# Mutating a nanobody against a Clostridium YopX domain protein

The target is a YopX protein domain-containing protein from Clostridium.

Target sequence, possibly a single domain: MISFKTMWEDVSGLITREEIDDIEIIEKYKDGFVVRHSEGNCFVNKNDFIDVWCNILYFKEMPKNQIFNGPRESFKYVYAVMKNLPYIKDNAEVIRLVE

Starting nanobody, numbered sequentially along the chain: EVQLVESGGGLVQAGGSLRLFCAASGFTDNDHTMAWLRQAPGKRREWVADINAIGFTSYADSVKDRFTISRDNAKNTVSLQMNSLKPEDTAIYFCARLDGENDSDELSGENGYGYWGQGTQVTVSS

All structures and binding outcomes here are computational predictions, and none has been measured.

## 1. S58E and E110Q

With S58E in CDR2 and E110Q in CDR3, the modelled interface deteriorates sharply. Binder S58 only grazes target R17, and binder E110 has no stable partner. The mutant cannot be placed reliably on the target, so contacts do not explain the loss. The starting design remains the current lead.

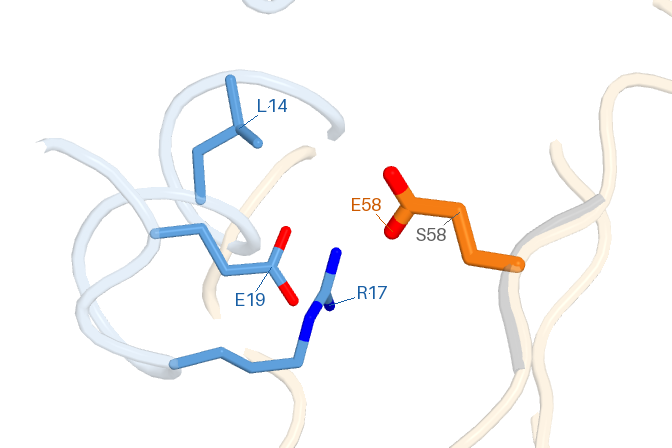
S58E, overlaid on the earlier design's pose, with the old side chain in gray, the new one in orange and target L14, R17 and E19 in blue. Throughout, dashed lines are the polar contacts of just the one model drawn; the text follows the consensus of the predictions, so the two can differ.

## 2. G109L and G112L

This mutant carries G109L and G112L in CDR3, and the modelled interface improves greatly. Binder G109 only brushes target T16, and G112 makes no lasting contact. Both leucines rest against T16, and L112 also reaches S12 on the same target helix. Binder L107 gains contacts with target K28 and Y29, including a main-chain hydrogen bond to K28.

The leucines plausibly cover helix surface that glycine leaves bare, and they may also steady the loop. Their separate contributions are unknown, and both pass into the current lead.

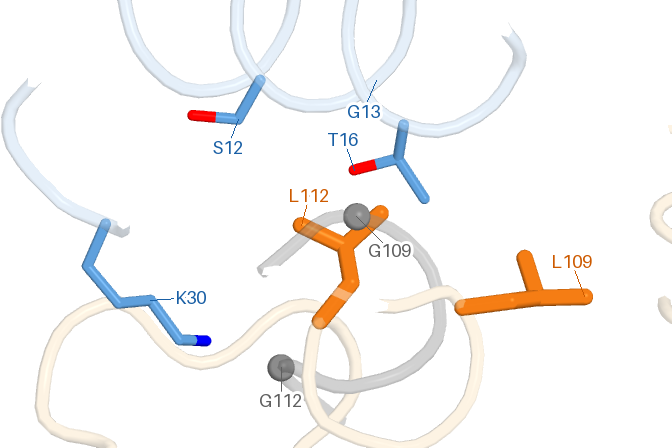
G109L and G112L with target S12, G13, T16 and K30.

## 3. G100V

G100V, in CDR3, improves the modelled interface. Where glycine has no consistent partner, valine lies against target W8, E9 and K30. Elsewhere, binder T33 settles against target E9, binder N111 meets target K30, and binder D103 forms a main-chain hydrogen bond with target D31.

A small branched side chain probably suits this spot because both the tryptophan ring and the carbon stems of the charged residues offer nonpolar surface. V100 joins the current lead.

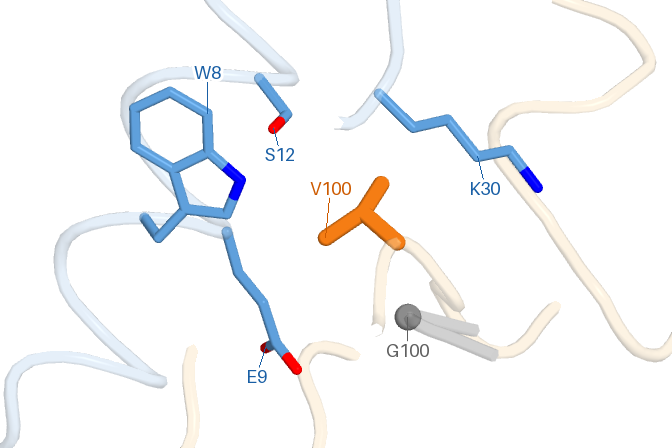
G100V with target W8, E9, S12 and K30.

## 4. N52M and L112I

When N52M in CDR2 is paired with L112I in CDR3, the modelled interface deteriorates. Binder N52 touches target T6 and hydrogen-bonds to target D10. Methionine reaches target D10, P86 and Y87 but gives up that bond. Binder I112 keeps target T16 while losing S12, and binder D31 and H32 trade their contacts with target K5 for bonds to T6 and E9.

Either the missing amide or the altered fit on the helix could be responsible. Neither mutation is kept.

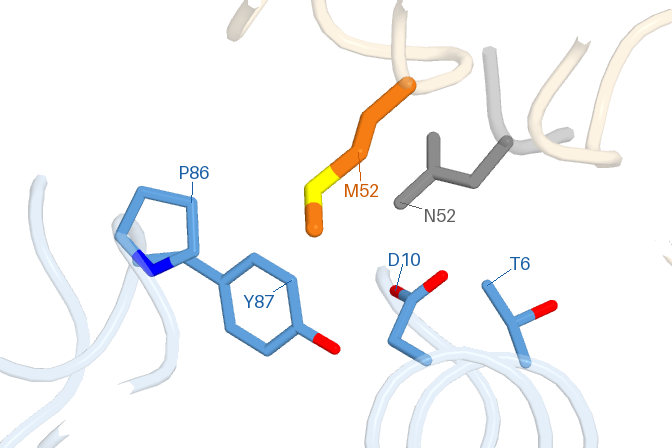
N52M with target T6, D10, P86 and Y87.

## 5. S58F and L98M

S58F in CDR2 and L98M in CDR3 together improve the modelled interface. In place of serine's faint contact with target R17, phenylalanine lies against target D10 and P86. Binder M98 touches target E9 as leucine does, and binder S104 gains a hydrogen bond to target D31.

Aromatic rings often sit well against proline, which makes F58 a plausible contributor, although its effect is not isolated. The current lead takes both mutations.

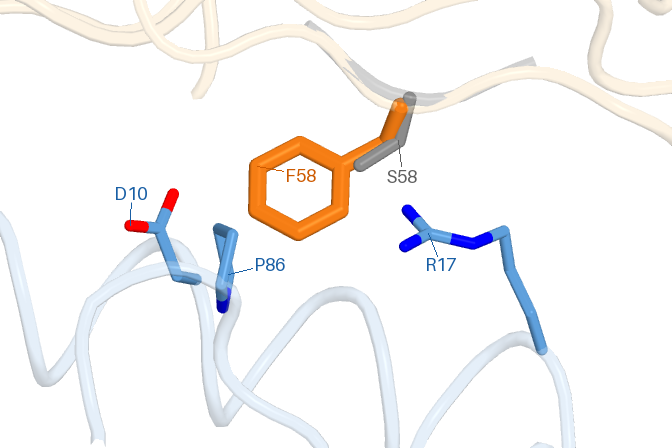
S58F with target D10, R17 and P86.

## 6. H32W

H32W, in CDR1, leaves the modelled interface about the same. Histidine hydrogen-bonds to target K5, whereas tryptophan leans against it. Binder D31 loses a salt bridge to that lysine, and binder S104 loses its bond to target D31. The larger ring may make up for the lost polar contacts. The current lead keeps H32.

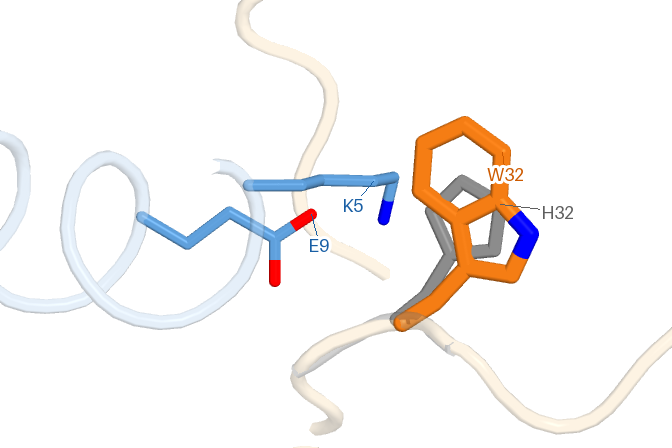
H32W with target K5 and E9.

## 7. D50N and Y113L

With D50N in CDR2 and Y113L in CDR3, the modelled interface deteriorates. Binder D50 forms a salt bridge with target R17, which the similarly sized but neutral asparagine scarcely contacts. Leucine at binder position 113 loses tyrosine's light touch on the same arginine.

Losing the charge pair is a natural explanation, but the tyrosine may matter too. The mutant is set aside.

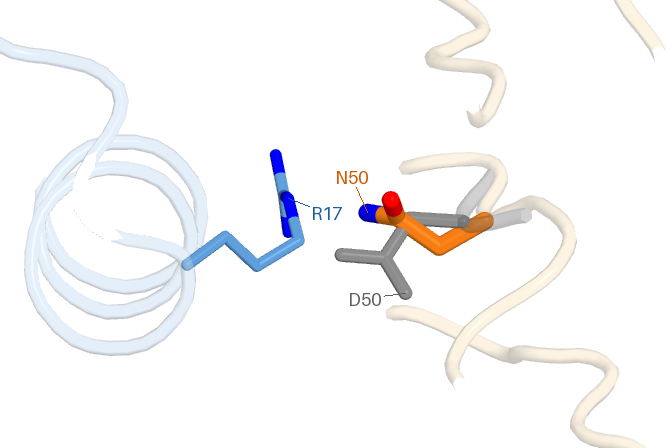
D50N with target R17.

## 8. H32M and L109Q

After H32M in CDR1 and L109Q in CDR3, the modelled interface is essentially unchanged. Methionine replaces histidine's hydrogen bond to target K5 with simple packing, and glutamine only skims target T16, where leucine sits closely. Unless the two effects cancel, neither that bond nor close packing at binder position 109 seems essential. The current lead stays as it is.

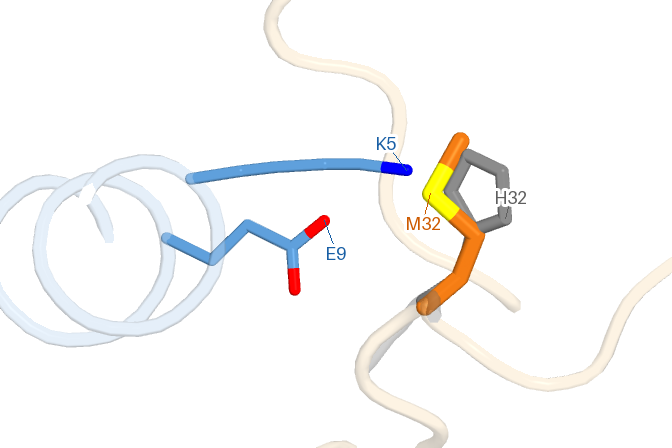
H32M with target K5 and E9.

## 9. T33F

T33F, in CDR1, makes the modelled interface deteriorate severely. Threonine hydrogen-bonds to target E9 through both its backbone and its side chain. Phenylalanine keeps the backbone bond and presses against target E9 and D10, but it has no hydroxyl to offer. Binder D31 and H32 also lose contacts with target K5.

This acidic patch appears to prefer a small hydrogen-bond donor, and the bulky ring may disturb the neighbouring loop residues. T33 stays.

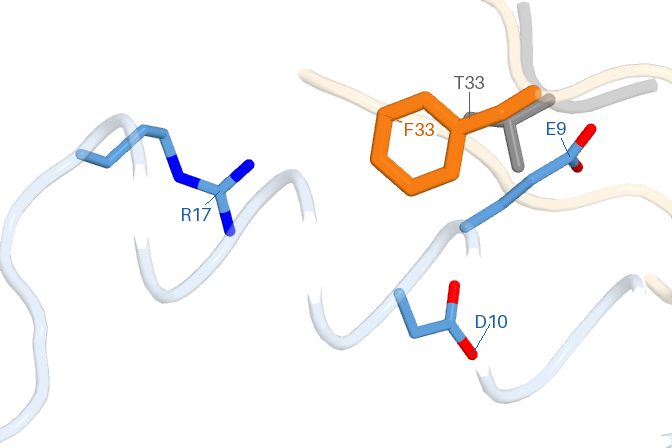
T33F with target E9, D10 and R17.

## 10. F58L and L109D

This mutant combines F58L in CDR2 with L109D in CDR3, and the modelled interface deteriorates. Binder L58 still meets target P86 but lacks the ring's contact with target D10. Binder D109 makes only glancing contact with target T16.

Glutamine at position 109 loosens the same contact without evident cost, so the smaller side chain at 58 or the new charge at 109 is a likelier cause. Neither is carried forward.

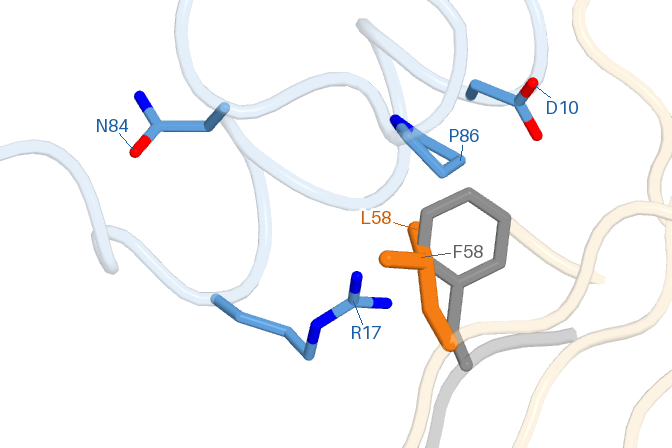
F58L with target D10, R17, N84 and P86.

## 11. D105P and S108T

With D105P and S108T in CDR3, the modelled interface holds about level. Proline preserves aspartate's main-chain hydrogen bond with target K30, and threonine, like serine, hardly reaches target T16. A contact made through the backbone can be indifferent to the side chain, which may explain the tolerance at binder position 105. The current lead is retained.

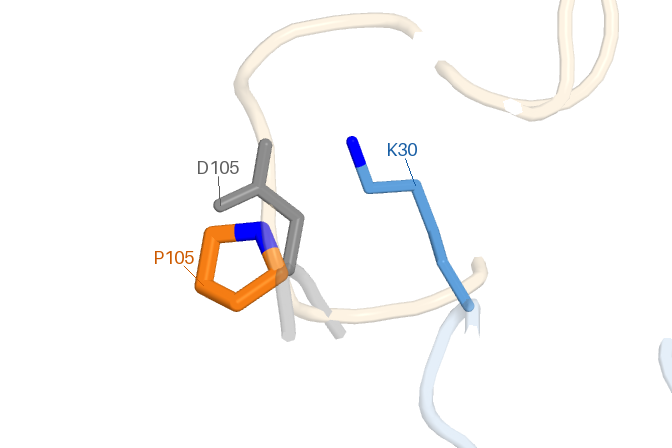
D105P with target K30.

## 12. D99E

D99E, in CDR3, makes no appreciable difference to the modelled interface. Both acids bond to target K30 through their backbone, so the extra side-chain carbon probably has little to add. Binder V100 loses its contact with target E9 at no apparent cost. The current lead keeps D99.

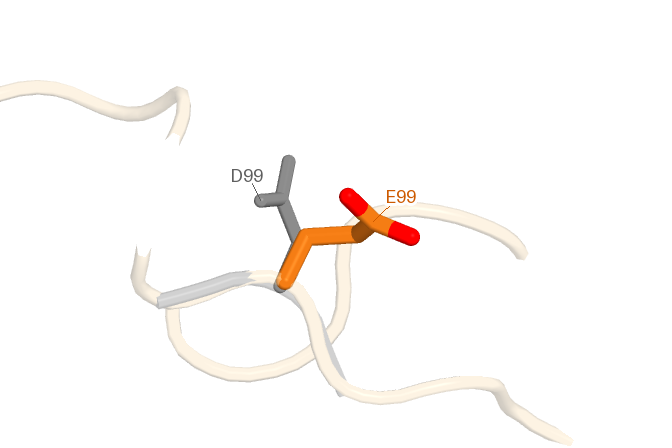
D99E, with no target residue near enough to be drawn.

## 13. N52M and F58G

When CDR2 carries both N52M and F58G, the modelled interface deteriorates greatly. Methionine again exchanges the hydrogen bond to target D10 for contact with target P86 and Y87, and binder D31 again lets go of target K5. Glycine removes the ring that covers target D10 and P86.

The loss exceeds that of mutant 4, which also contains N52M. That fits a useful role for binder F58, though the two mutants differ elsewhere too. Both mutations are dropped.

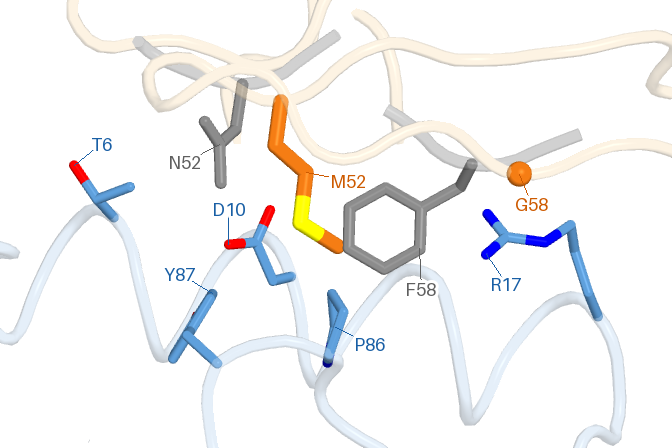
N52M and F58G with target T6, D10, R17, P86 and Y87.

## 14. N102Y and Y113R

N102Y and Y113R, both in CDR3, cause the modelled interface to deteriorate steeply. Binder position 102 swaps marginal contacts with target D31 and K46 for an equally marginal one with K30, while position 113 loses its slight contact with target R17. Binder D99 and S104 lose hydrogen bonds, and binder L109 comes away from target T16.

The direct contacts are too faint to explain so large a change. Repulsion between the arginines or a shifted loop is possible. The current lead stands.

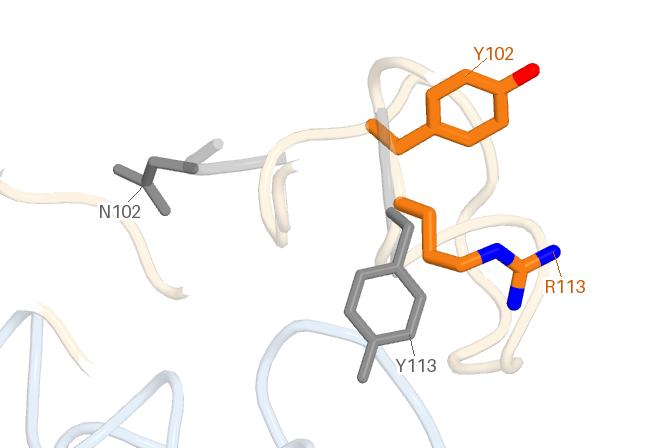
N102Y and Y113R, with the old binder overlaid on the new pose and no target residue near enough to be drawn.

## 15. D31T and Y113H

With D31T in CDR1 and Y113H in CDR3, the modelled interface deteriorates. Threonine retains the backbone bond to target K5 but loses aspartate's salt bridge and packing. Histidine lacks tyrosine's light contact with target R17.

The salt bridge also disappears in mutant 6 without a net penalty, so it may not be the whole explanation. Every mutant replacing binder Y113 has fared worse, though always alongside another mutation. This pair is not adopted.

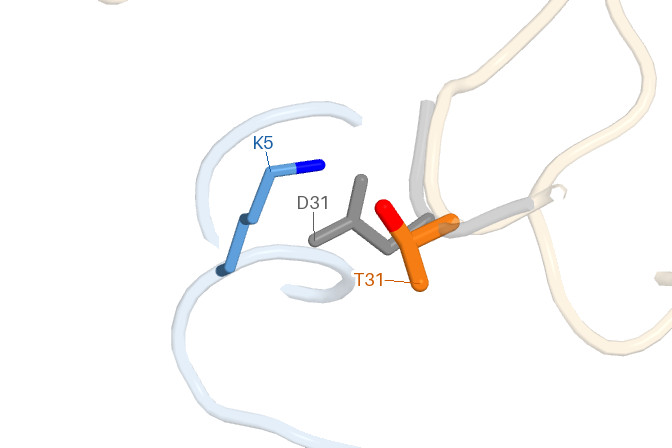
Binder D31T with target K5.

## 16. F56Y and N102D

F56Y in CDR2 and N102D in CDR3 leave the modelled interface much as it is. Tyrosine sits against target P86 and Y87 just as phenylalanine does, suggesting that the shared ring is what counts. Aspartate, like asparagine, stays at the fringe of target D31 and K46. The current lead is unchanged.

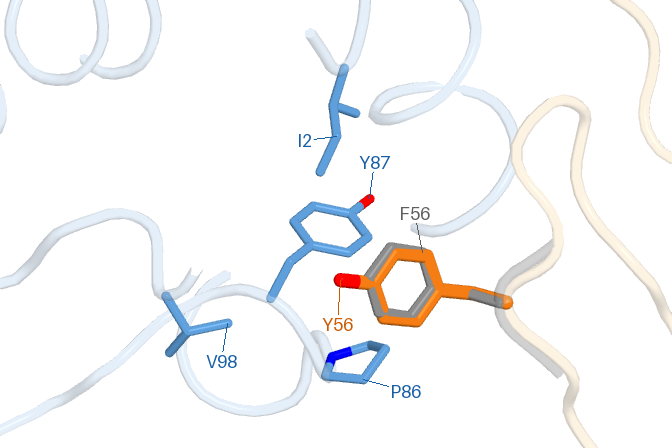
F56Y with target I2, P86, Y87 and V98.

## 17. I54T

Following I54T in CDR2, the modelled interface shows no clear change. Threonine keeps isoleucine's contact with target I2, and binder F56 now touches that residue too. Both side chains branch close to the backbone, which may be enough here. The current lead keeps I54.

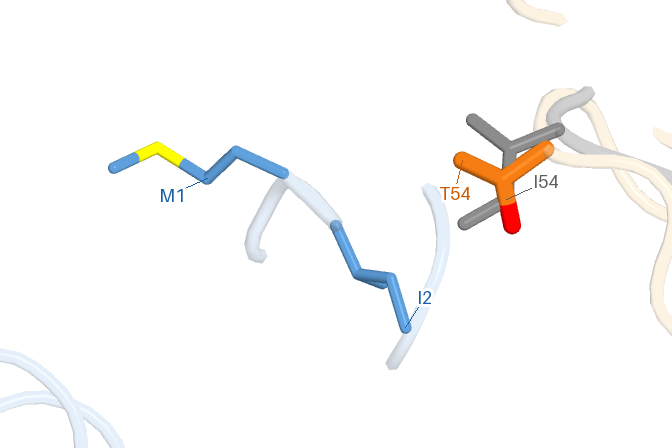
I54T with target M1 and I2.

## What the predictions favor

Mutant 5 is the best design overall, carrying S58F, L98M, G100V, G109L and G112L. Its interface is confidently predicted and, as modelled, greatly improved over the start.

Final sequence: EVQLVESGGGLVQAGGSLRLFCAASGFTDNDHTMAWLRQAPGKRREWVADINAIGFTFYADSVKDRFTISRDNAKNTVSLQMNSLKPEDTAIYFCARMDVENDSDELSLENLYGYWGQGTQVTVSS

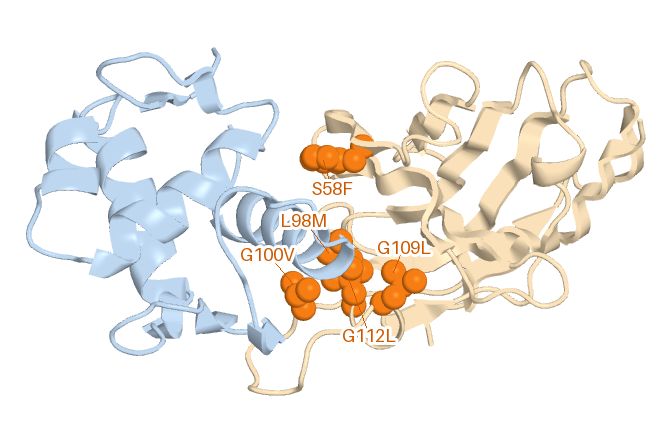
The final complex, with the target in pale blue, the binder in pale orange and the side chains that differ from the start as orange spheres.

The predictions favor matched polar partners along the target's helical face: a small hydroxyl at binder position 33 for target E9, an amide at 52 for target D10, and an acid at 50 for target R17. Only position 33 is tested alone.

Around these bonds, they favor nonpolar bulk. Binder rings at 56 and 58 cover the region around target P86, valine at 100 lies beside target E9, and the leucines at 109 and 112 together cover target S12 and T16. Binder L107 and the CDR3 backbone hold the target stretch from K28 to D31. Binder positions 32, 54, 99, 105 and 108 accept the substitutions tried without clear gain.

The predictions argue against a bulky ring at binder position 33. With less certainty, because the mutations come in pairs, they also disfavor neutralizing D50, placing methionine at 52, shrinking or charging position 58, and replacing Y113, however slight its contact looks.